The target was a bacterial toxin, or possibly one domain of it. Its binding site centered on a stretch of β-strand carrying both hydrophobic and acidic side chains, bordered by loops and helices. The binder was a nanobody, numbered here sequentially along its chain rather than by an antibody scheme. All structures and effects on binding were computed, and none was tested by experiment.

Target sequence: MIFDWNNEKNMMLKRNRNISFEQIIVAIEQDGLLDILENPNKEKYANQLLLLVKIDRYVYVVPCVLENNICFLKTIFPSRKYTAKYLDWEGEENE

Starting nanobody: AVQLQASGGGFVQPGGSLRLSCAASGFTFDLFTTGWFRQAPGKEREFVSAIRLLTGRPYYADSVKGRFTISRDNSKNTVYLQMNSLRAEDTATYYCARLRLGRLRYYELPEAYDVWGQGTQVTVSS

In silico complex, binder last:
């Protein structure tokens, strides 16, 4: 499988969110991929998958479309919901 | 059609070796975790080993660690289970399966898998 993305979008992510698709690839290679979900909004985002990727203390959601053995990454955003669900923040609350 | 085919079972003496194969078709193979389970007569299906989606990181049940090795060949869409130092308690029908998306942390649970291969019999006779 090959990962690909729009280079202009990657530059915007670097500038505006301090995150890049290259960082997502490195995190996946370093065992940071926590799960892959189907997008729940199938009417708007049919055939879209969500990569859940841990970087530092957060889970990032990376929507992508898989066609012809290419996983095309659309964007990157942090998620409080998936950070709580996958990283067990409840354990930290008991200090 | 999405399919898995397990093969490579047989009769072997204690201490012997077998290699099981699980050939996949009809889906993007390295996007999914593949697991091996086994079931002896009168027992529940138990987790043996899995190979993690994308990275190929192996997982093993404690009972097989150091004796079994899981591997993957993406060019052939095939997962292998190399079983060494076989014991009588390894006698079972072995199944391979594909883990559902969204269930990566539940790789030890048979109910988390959505596609199952036919079983292949492994018999370790003393």
């Amino acid at each position: 499988m090959i990962f690909d993305w729009n280079n202009e979008k990657n530059m915007m992510l670097k500038r505006n969110r301090n995150i890049s698709f290259e960082q997502i690839i490195v995190a996946i290679e370093q065992d940071g991929l926590l799960d892959i979900l189907e997008n729940p909004n199938k009417e708007k985002y049919a055939n879209q998958l969500l990569l859940l990727v841990k970087i530092d203390r957060y889970v990032y959601v990376v929507p992508c479309v898989l066609e012809n053995n290419i996983c095309f990454l659309k964007t990157i955003f942090p998620s409080r919901k998936y950070t709580a669900k996958y990283l067990d923040w409840e354990g930290e609350e008991n200090e | 059609a999405v399919q898995l085919q397990a093969s490579g079972g047989g009769f072997v003496q204690p201490g012997g070796s077998l290699r099981l194969s699980c050939a996949a078709s009809g889906f993007t193979f390295d996007l999914f975790t593949t697991g091996w389970f086994r079931q002896a007569p009168g027992k529940e299906r138990e987790f043996v080993s899995a190979i993690r989606l994308l990275t190929g990181r192996p997982y093993y049940a404690d009972s097989v660690k150091g004796r079994f090795t899981i591997s993957r060949d993406n060019s052939k869409n095939t997962v292998y289970l190399q079983m060494n130092s076989l014991r009588a308690e390894d006698t079972a029908t072995y199944y391979c399966a594909r883990l559902r998306l969204g269930r990566l942390r539940y790789y030890e649970l048979p109910e988390a898998y959505d596609v199952w291969g036919q079983g292949t019999q492994v018999t370790v006779s003393s």

In the starting model, CDR1 lay against target Met1, Ile36 and Leu66, while CDR2 covered the surface around target Asp31 and Leu33. CDR3 met the target strand from Leu34 to Ile36 and reached helical Lys85 and Tyr86. Each round made substitutions in the template, the best design up to that point, and was judged against it.

In round 1, the binder bearing T34I was predicted to stick to the target better than the template. Neither threonine nor isoleucine at this CDR1 position kept up a contact with the toxin. In CDR2, Arg52 replaced Leu53 in packing against target Leu33. The more hydrophobic side chain may have acted within the nanobody, although the contacts did not establish a cause. T34I was carried forward.

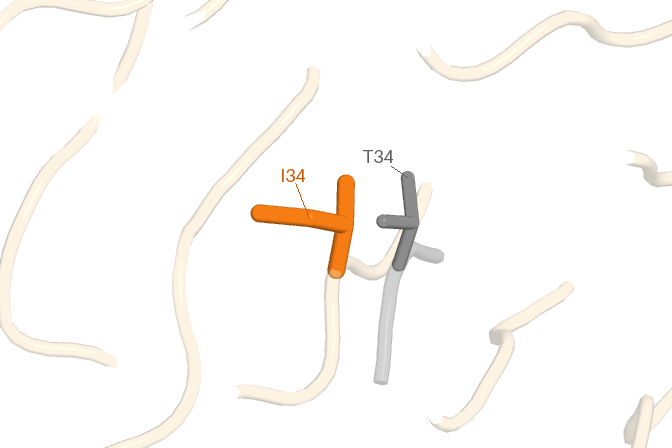
The T34I site, with no target residue near enough to draw; close-ups show the old side chain in gray, the new in orange and target residues in blue. Here and below, any dashes link polar atoms that lie close in one sampled model; the description keeps to bonds found in a majority of the models.

For R52Y in round 2, predicted binding was lower. Arg52 in CDR2 had rested against target Leu33 and hydrogen-bonded to its backbone, whereas tyrosine retained only the packing. The missing bond may have contributed, as may the difficulty of fitting a rigid ring where a flexible chain had been.

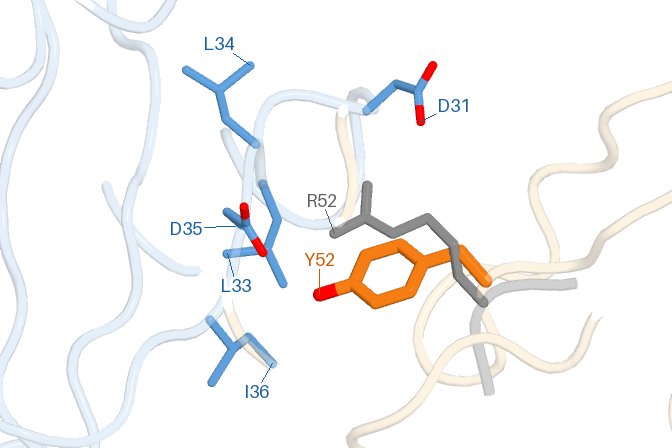
R52Y beside target Asp31, Leu33 and Asp35.

In round 3, modeling indicated that G102N should lower affinity sharply. The backbone of Gly102 in CDR3 was hydrogen-bonded to target Asp35 and to the backbone of Ile36. Asparagine preserved these bonds and added packing against target Leu37, while binder Thr55 reached target Ile28. The contacts therefore did not explain the loss. A side chain might have strained a backbone lying so close to the target strand.

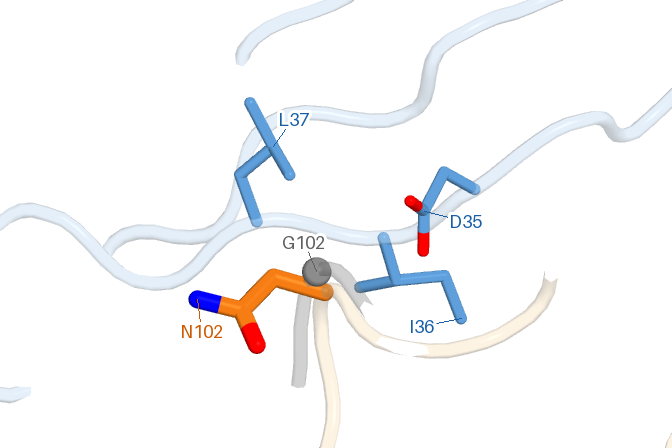
G102N alongside target Asp35, Ile36 and Leu37.

The binder bearing R105Y, in round 4, was expected to hold the target less well than the template. Arg105 in CDR3 had packed against target Lys85 and Tyr86 and hydrogen-bonded to the Lys85 backbone, despite the lysine's like charge. Tyrosine removed that charge pairing, but its packing was confined to Tyr86 and its hydrogen bond moved to that residue's backbone. Binder Leu104 also stopped packing against target Asp35, suggesting that the ring disturbed the loop.

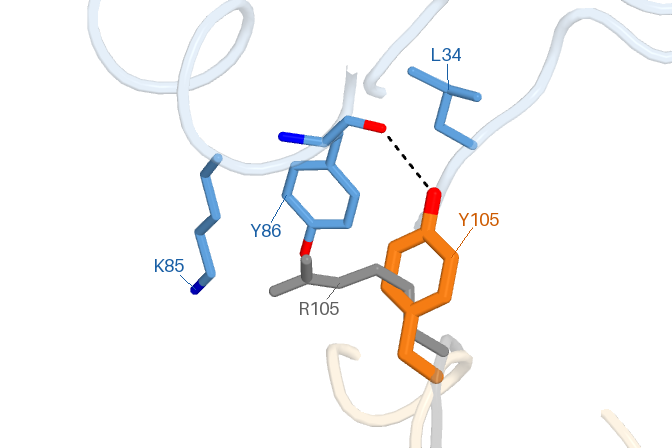
R105Y with target Leu34, Lys85 and Tyr86.

For R105F in round 5, computed binding was lower. Phenylalanine lay against target Lys85, Tyr86 and Trp89, but could not supply the arginine's hydrogen bond. Taken with the tyrosine result, this suggested that an aromatic ring fitted poorly beside the helix, even when it found additional surface to touch.

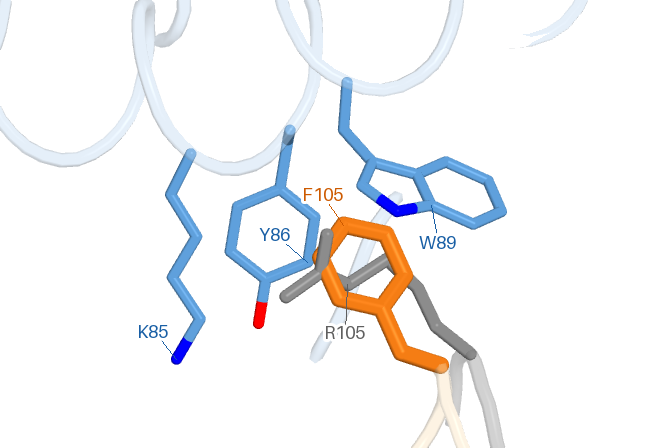
R105F with target Lys85, Tyr86 and Trp89.

Round 6 combined R57Y and L101A, which were predicted to lower affinity greatly. Arg57 in CDR2 had formed a salt bridge with target Asp31, and Leu101 in CDR3 had covered target Ile36 and Glu38. The variant could not be placed reliably on the toxin, so its contacts were unknown. Losing either the charge or the hydrophobic bulk could have been responsible.

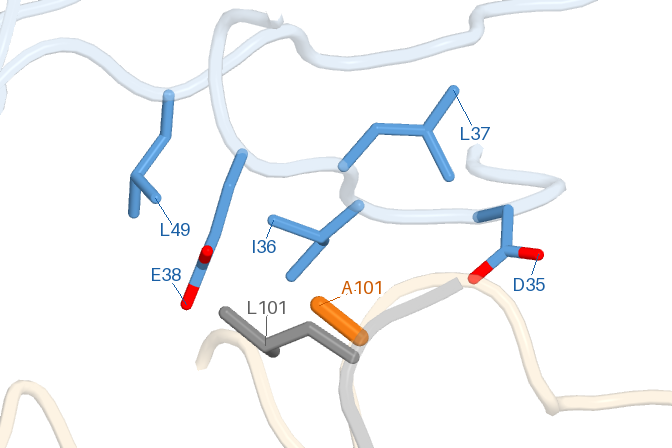
The L101A site with target Ile36, Glu38 and Leu49.

In round 7, the binder bearing R103D was modeled to stick about as well as the template. Both side chains at this CDR3 position only grazed target Asp35. Reversing a charge near an aspartate might seem costly, but the position was probably too peripheral for it to matter. The template kept Arg103.

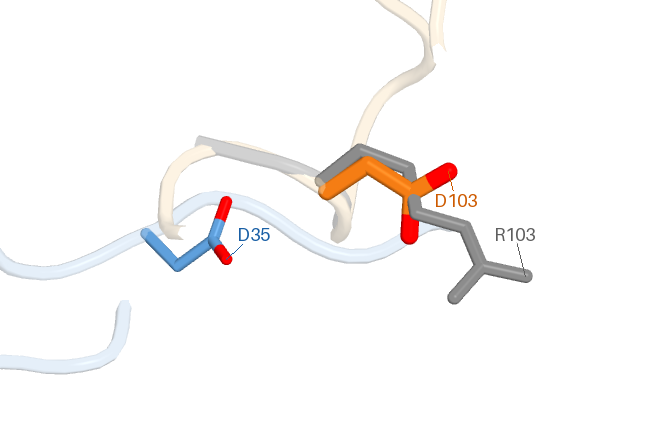
R103D near target Asp35.

For L31H with L54G in round 8, predicted binding was far lower. In the template, Leu31 of CDR1 lay against target Leu49 and Leu66, and Leu54 of CDR2 against target Met1. Modeling gave no dependable arrangement for the new complex. A polar ring at one position and removal of the side chain at the other plausibly weakened hydrophobic packing, but their effects could not be separated.

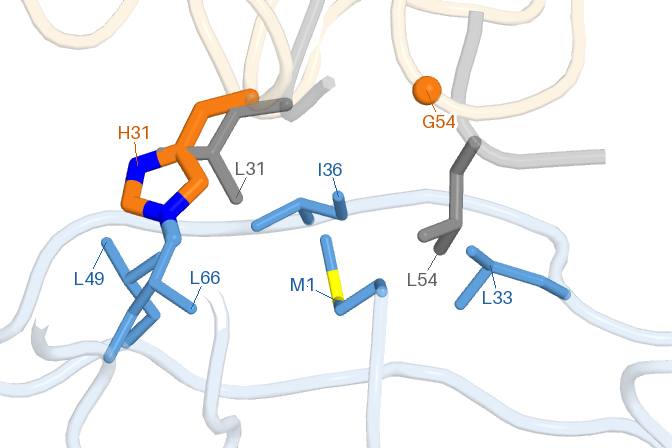
L31H and L54G among target Met1, Leu33, Ile36, Leu49 and Leu66.

In round 9, the calculations indicated that R52P should lower affinity. Proline gave up both the packing and the hydrogen bond that Arg52 had made with target Leu33, and found no lasting contact of its own. It may also have constrained the CDR2 backbone. New packing between binder Leu104 and target Leu34 evidently did not compensate.

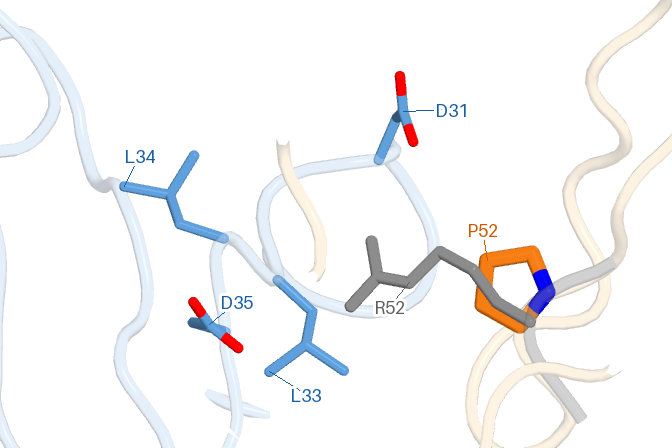
R52P with target Asp31, Leu33, Leu34 and Asp35.

The binder bearing D30V and L54A, in round 10, was predicted to stick far worse than the template. Valine at CDR1 position 30 packed against target Met1, as aspartate had. Ala54, however, lost the leucine's contact with Met1 and only brushed target Leu33, against which binder Arg52 no longer packed. The shortened side chain at position 54 seemed the likelier cause, although neither substitution was tested alone.

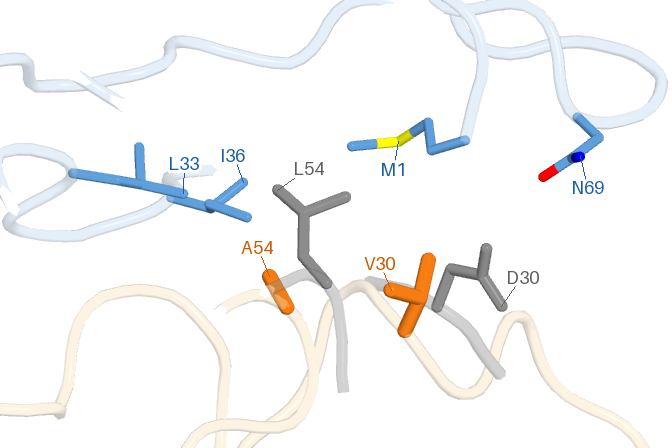
D30V and L54A with target Met1, Leu33, Ile36 and Asn69.

For R52Q with R57K in round 11, computed binding was higher. Gln52 stayed against target Leu33 without the arginine's hydrogen bond, and Lys57 preserved both the packing and the salt bridge with target Asp31. Binder Thr55 also came to rest against Leu33. The smaller, still flexible side chains may have let CDR2 settle more closely, but neither could be credited individually. The hydrogen bond from position 52 was evidently dispensable here, hinting that shape had counted against tyrosine and proline. Both substitutions entered the template.

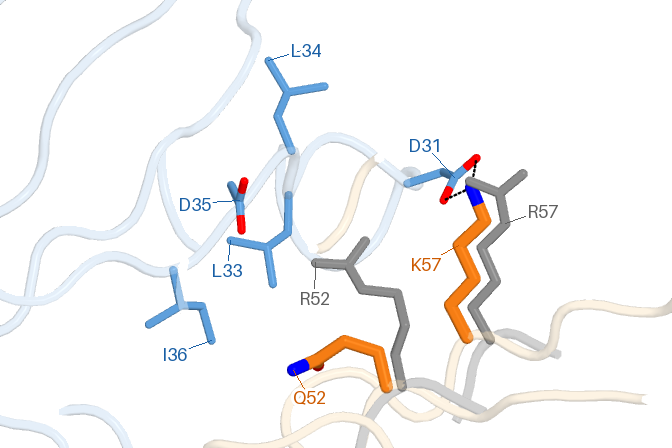
R52Q and R57K beside target Asp31 and Leu33 through Ile36.

In round 12, T28L was not expected to alter affinity appreciably. Thr28 in CDR1 had packed against target Leu66, whereas the larger leucine made only glancing contact with it. Added hydrophobic bulk apparently offered no advantage at this position, and Thr28 was retained.

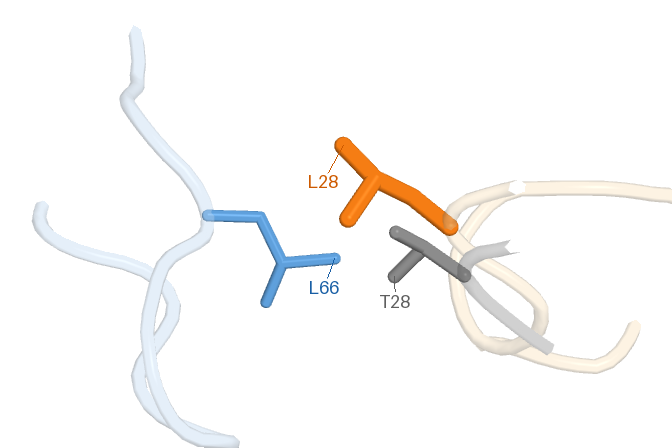
T28L near target Leu66.

In round 13, the binder bearing L101G and R105K was predicted to hold the target far less well than the template. Leu101 had lain across target Ile36 and Glu38, while Arg105 had engaged target Tyr86 and the Lys85 backbone. No trustworthy binding geometry emerged for the variant. Lysine conserved the charge, whereas glycine removed a packing side chain and could loosen CDR3, making L101G the more plausible, though unproven, cause.

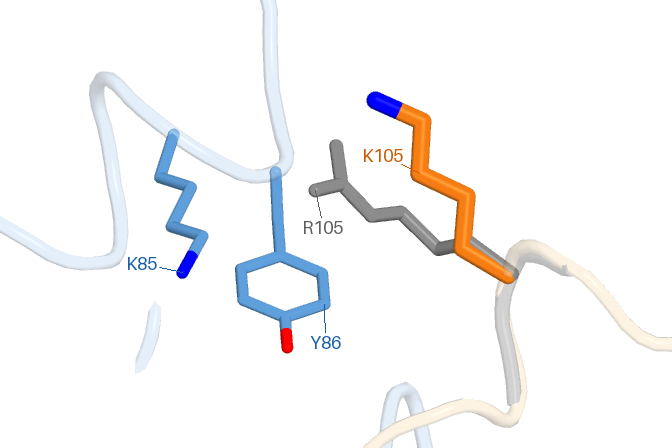
R105K with target Lys85 and Tyr86, shown with the variant superimposed on the earlier design's pose.

For L31A in round 14, modeled binding was higher. Leu31 had packed against target Leu49 and Leu66, and alanine only skimmed these residues and Ile36. Meanwhile, binder Leu54 exchanged a contact with target Phe3 for one with Leu66. A smaller CDR1 residue may thus have made room for the CDR2 leucine on the same hydrophobic surface. L31A was carried forward.

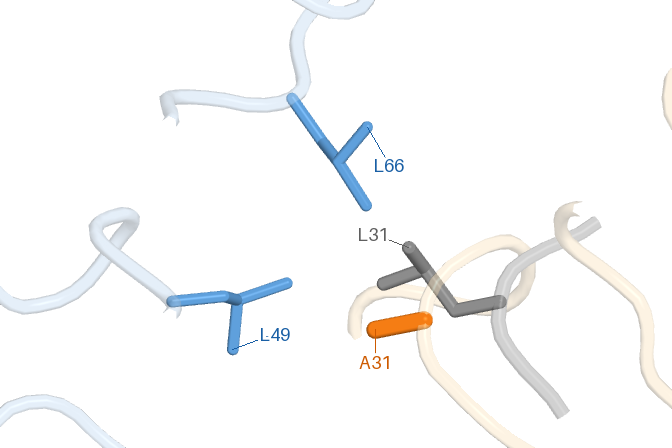
L31A facing target Leu49 and Leu66.

In round 15, modeling suggested that R105P should leave affinity about the same. Proline lost the hydrogen bond to the backbone of target Lys85 but remained against Tyr86. Neither that bond nor the positive charge therefore appeared essential, and the earlier aromatic substitutions had more likely suffered from their bulk or shape, albeit in a different template. Arg105 was kept.

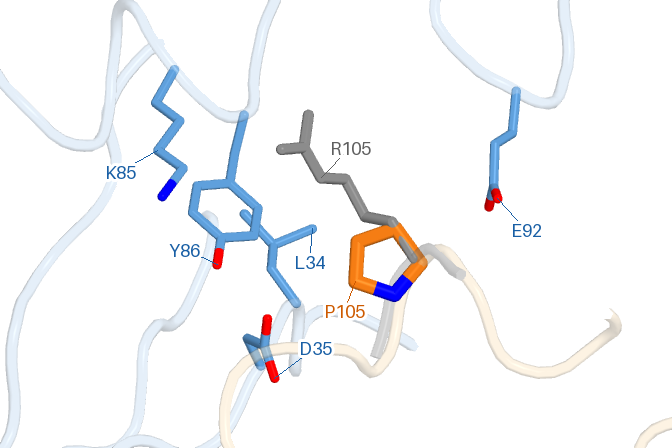
R105P with target Leu34, Asp35, Lys85, Tyr86 and Glu92.

The binder bearing L54V, in round 16, was expected to stick less well than the template. Leu54 had occupied a hydrophobic patch formed by target Met1, Ile36, Leu51, Leu66 and Cys71, whereas valine reached only Phe3 and Ile36. Binder Thr28 also lost its packing against target Leu66. Binder Thr55 gained contact with target Ile28, and binder Asn74 a hydrogen bond to target Asn69, without offsetting the loss. Consistent with the variants containing glycine or alanine here, the patch seemed to require the reach of leucine.

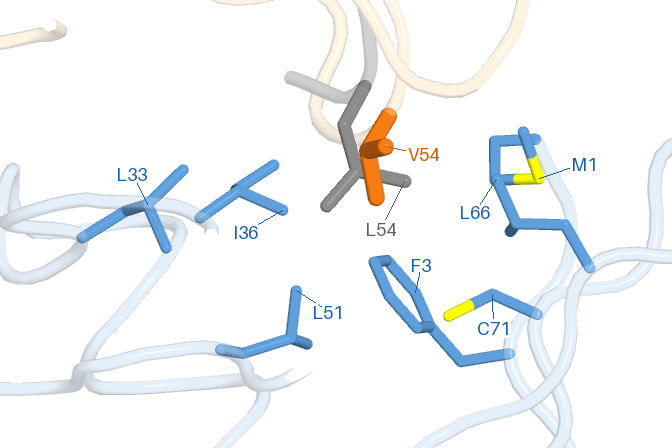
L54V among target Met1, Phe3, Ile36, Leu51, Leu66 and Cys71.

For L101K in round 17, predicted binding was lower. Lysine maintained the leucine's packing against target Ile36 and Glu38 and extended to Leu49, but formed no salt bridge with Glu38. Holding an unpaired charge against a largely hydrophobic surface probably cost more than the added packing returned. Leu101 was retained.

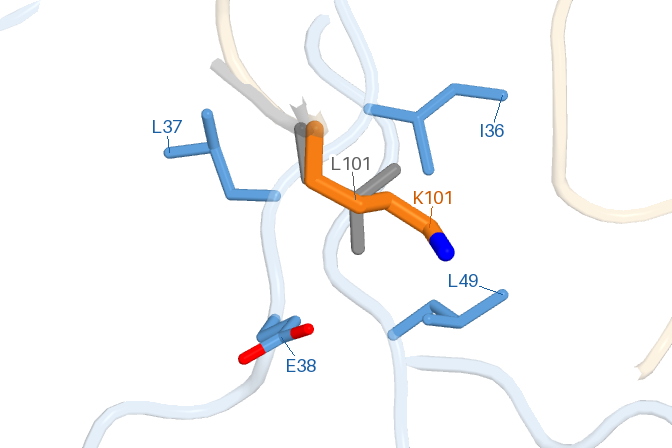
L101K with target Ile36, Leu37, Glu38 and Leu49.

The best design overall was the template established in round 14, which carried L31A, T34I, R52Q and R57K. Its predicted binding was far better than that of the starting nanobody, and its interface was modeled with confidence.

Final nanobody: AVQLQASGGGFVQPGGSLRLSCAASGFTFDAFTIGWFRQAPGKEREFVSAIQLLTGKPYYADSVKGRFTISRDNSKNTVYLQMNSLRAEDTATYYCARLRLGRLRYYELPEAYDVWGQGTQVTVSS

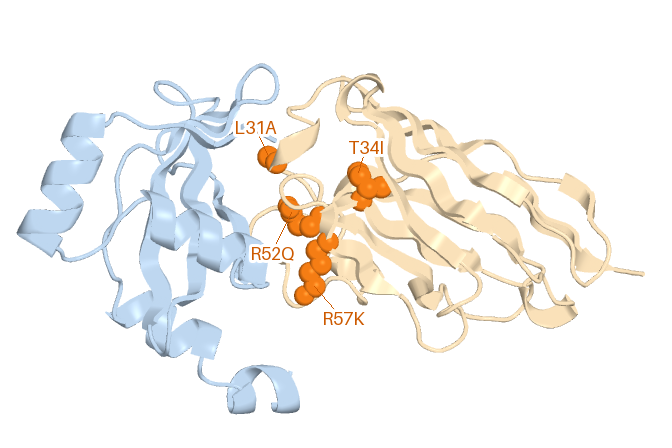
The final complex, with the target in pale blue, the binder in pale orange and the side chains that differ from the start as orange spheres.

Overall, the predictions favored a binder that covered the toxin's hydrophobic strand surface with leucines and hydrogen-bonded to the strand through its own backbone. Binder Leu54 filled the patch around target Met1, Ile36 and Leu66, and binder Leu101 covered target Ile36 and Glu38. The backbones of binder Gly102 and Leu104 engaged target Asp35, with Gly102 also pairing with Ile36, and glycine was preferred to asparagine there. In CDR2, the favored combination was a flexible Gln52 against target Leu33 and a positive Lys57 opposite target Asp31. A small alanine at binder position 31 and an isoleucine at binder position 34 appeared to help indirectly.

The models tolerated leucine at binder position 28, aspartate at 103 and proline at 105, without benefit. They argued against shortening Leu54, placing a charge at 101, adding a side chain at 102, and introducing aromatic rings at 52 or 105 or proline at 52. Shortening Leu101 also appeared unfavorable, although it was examined only alongside other substitutions.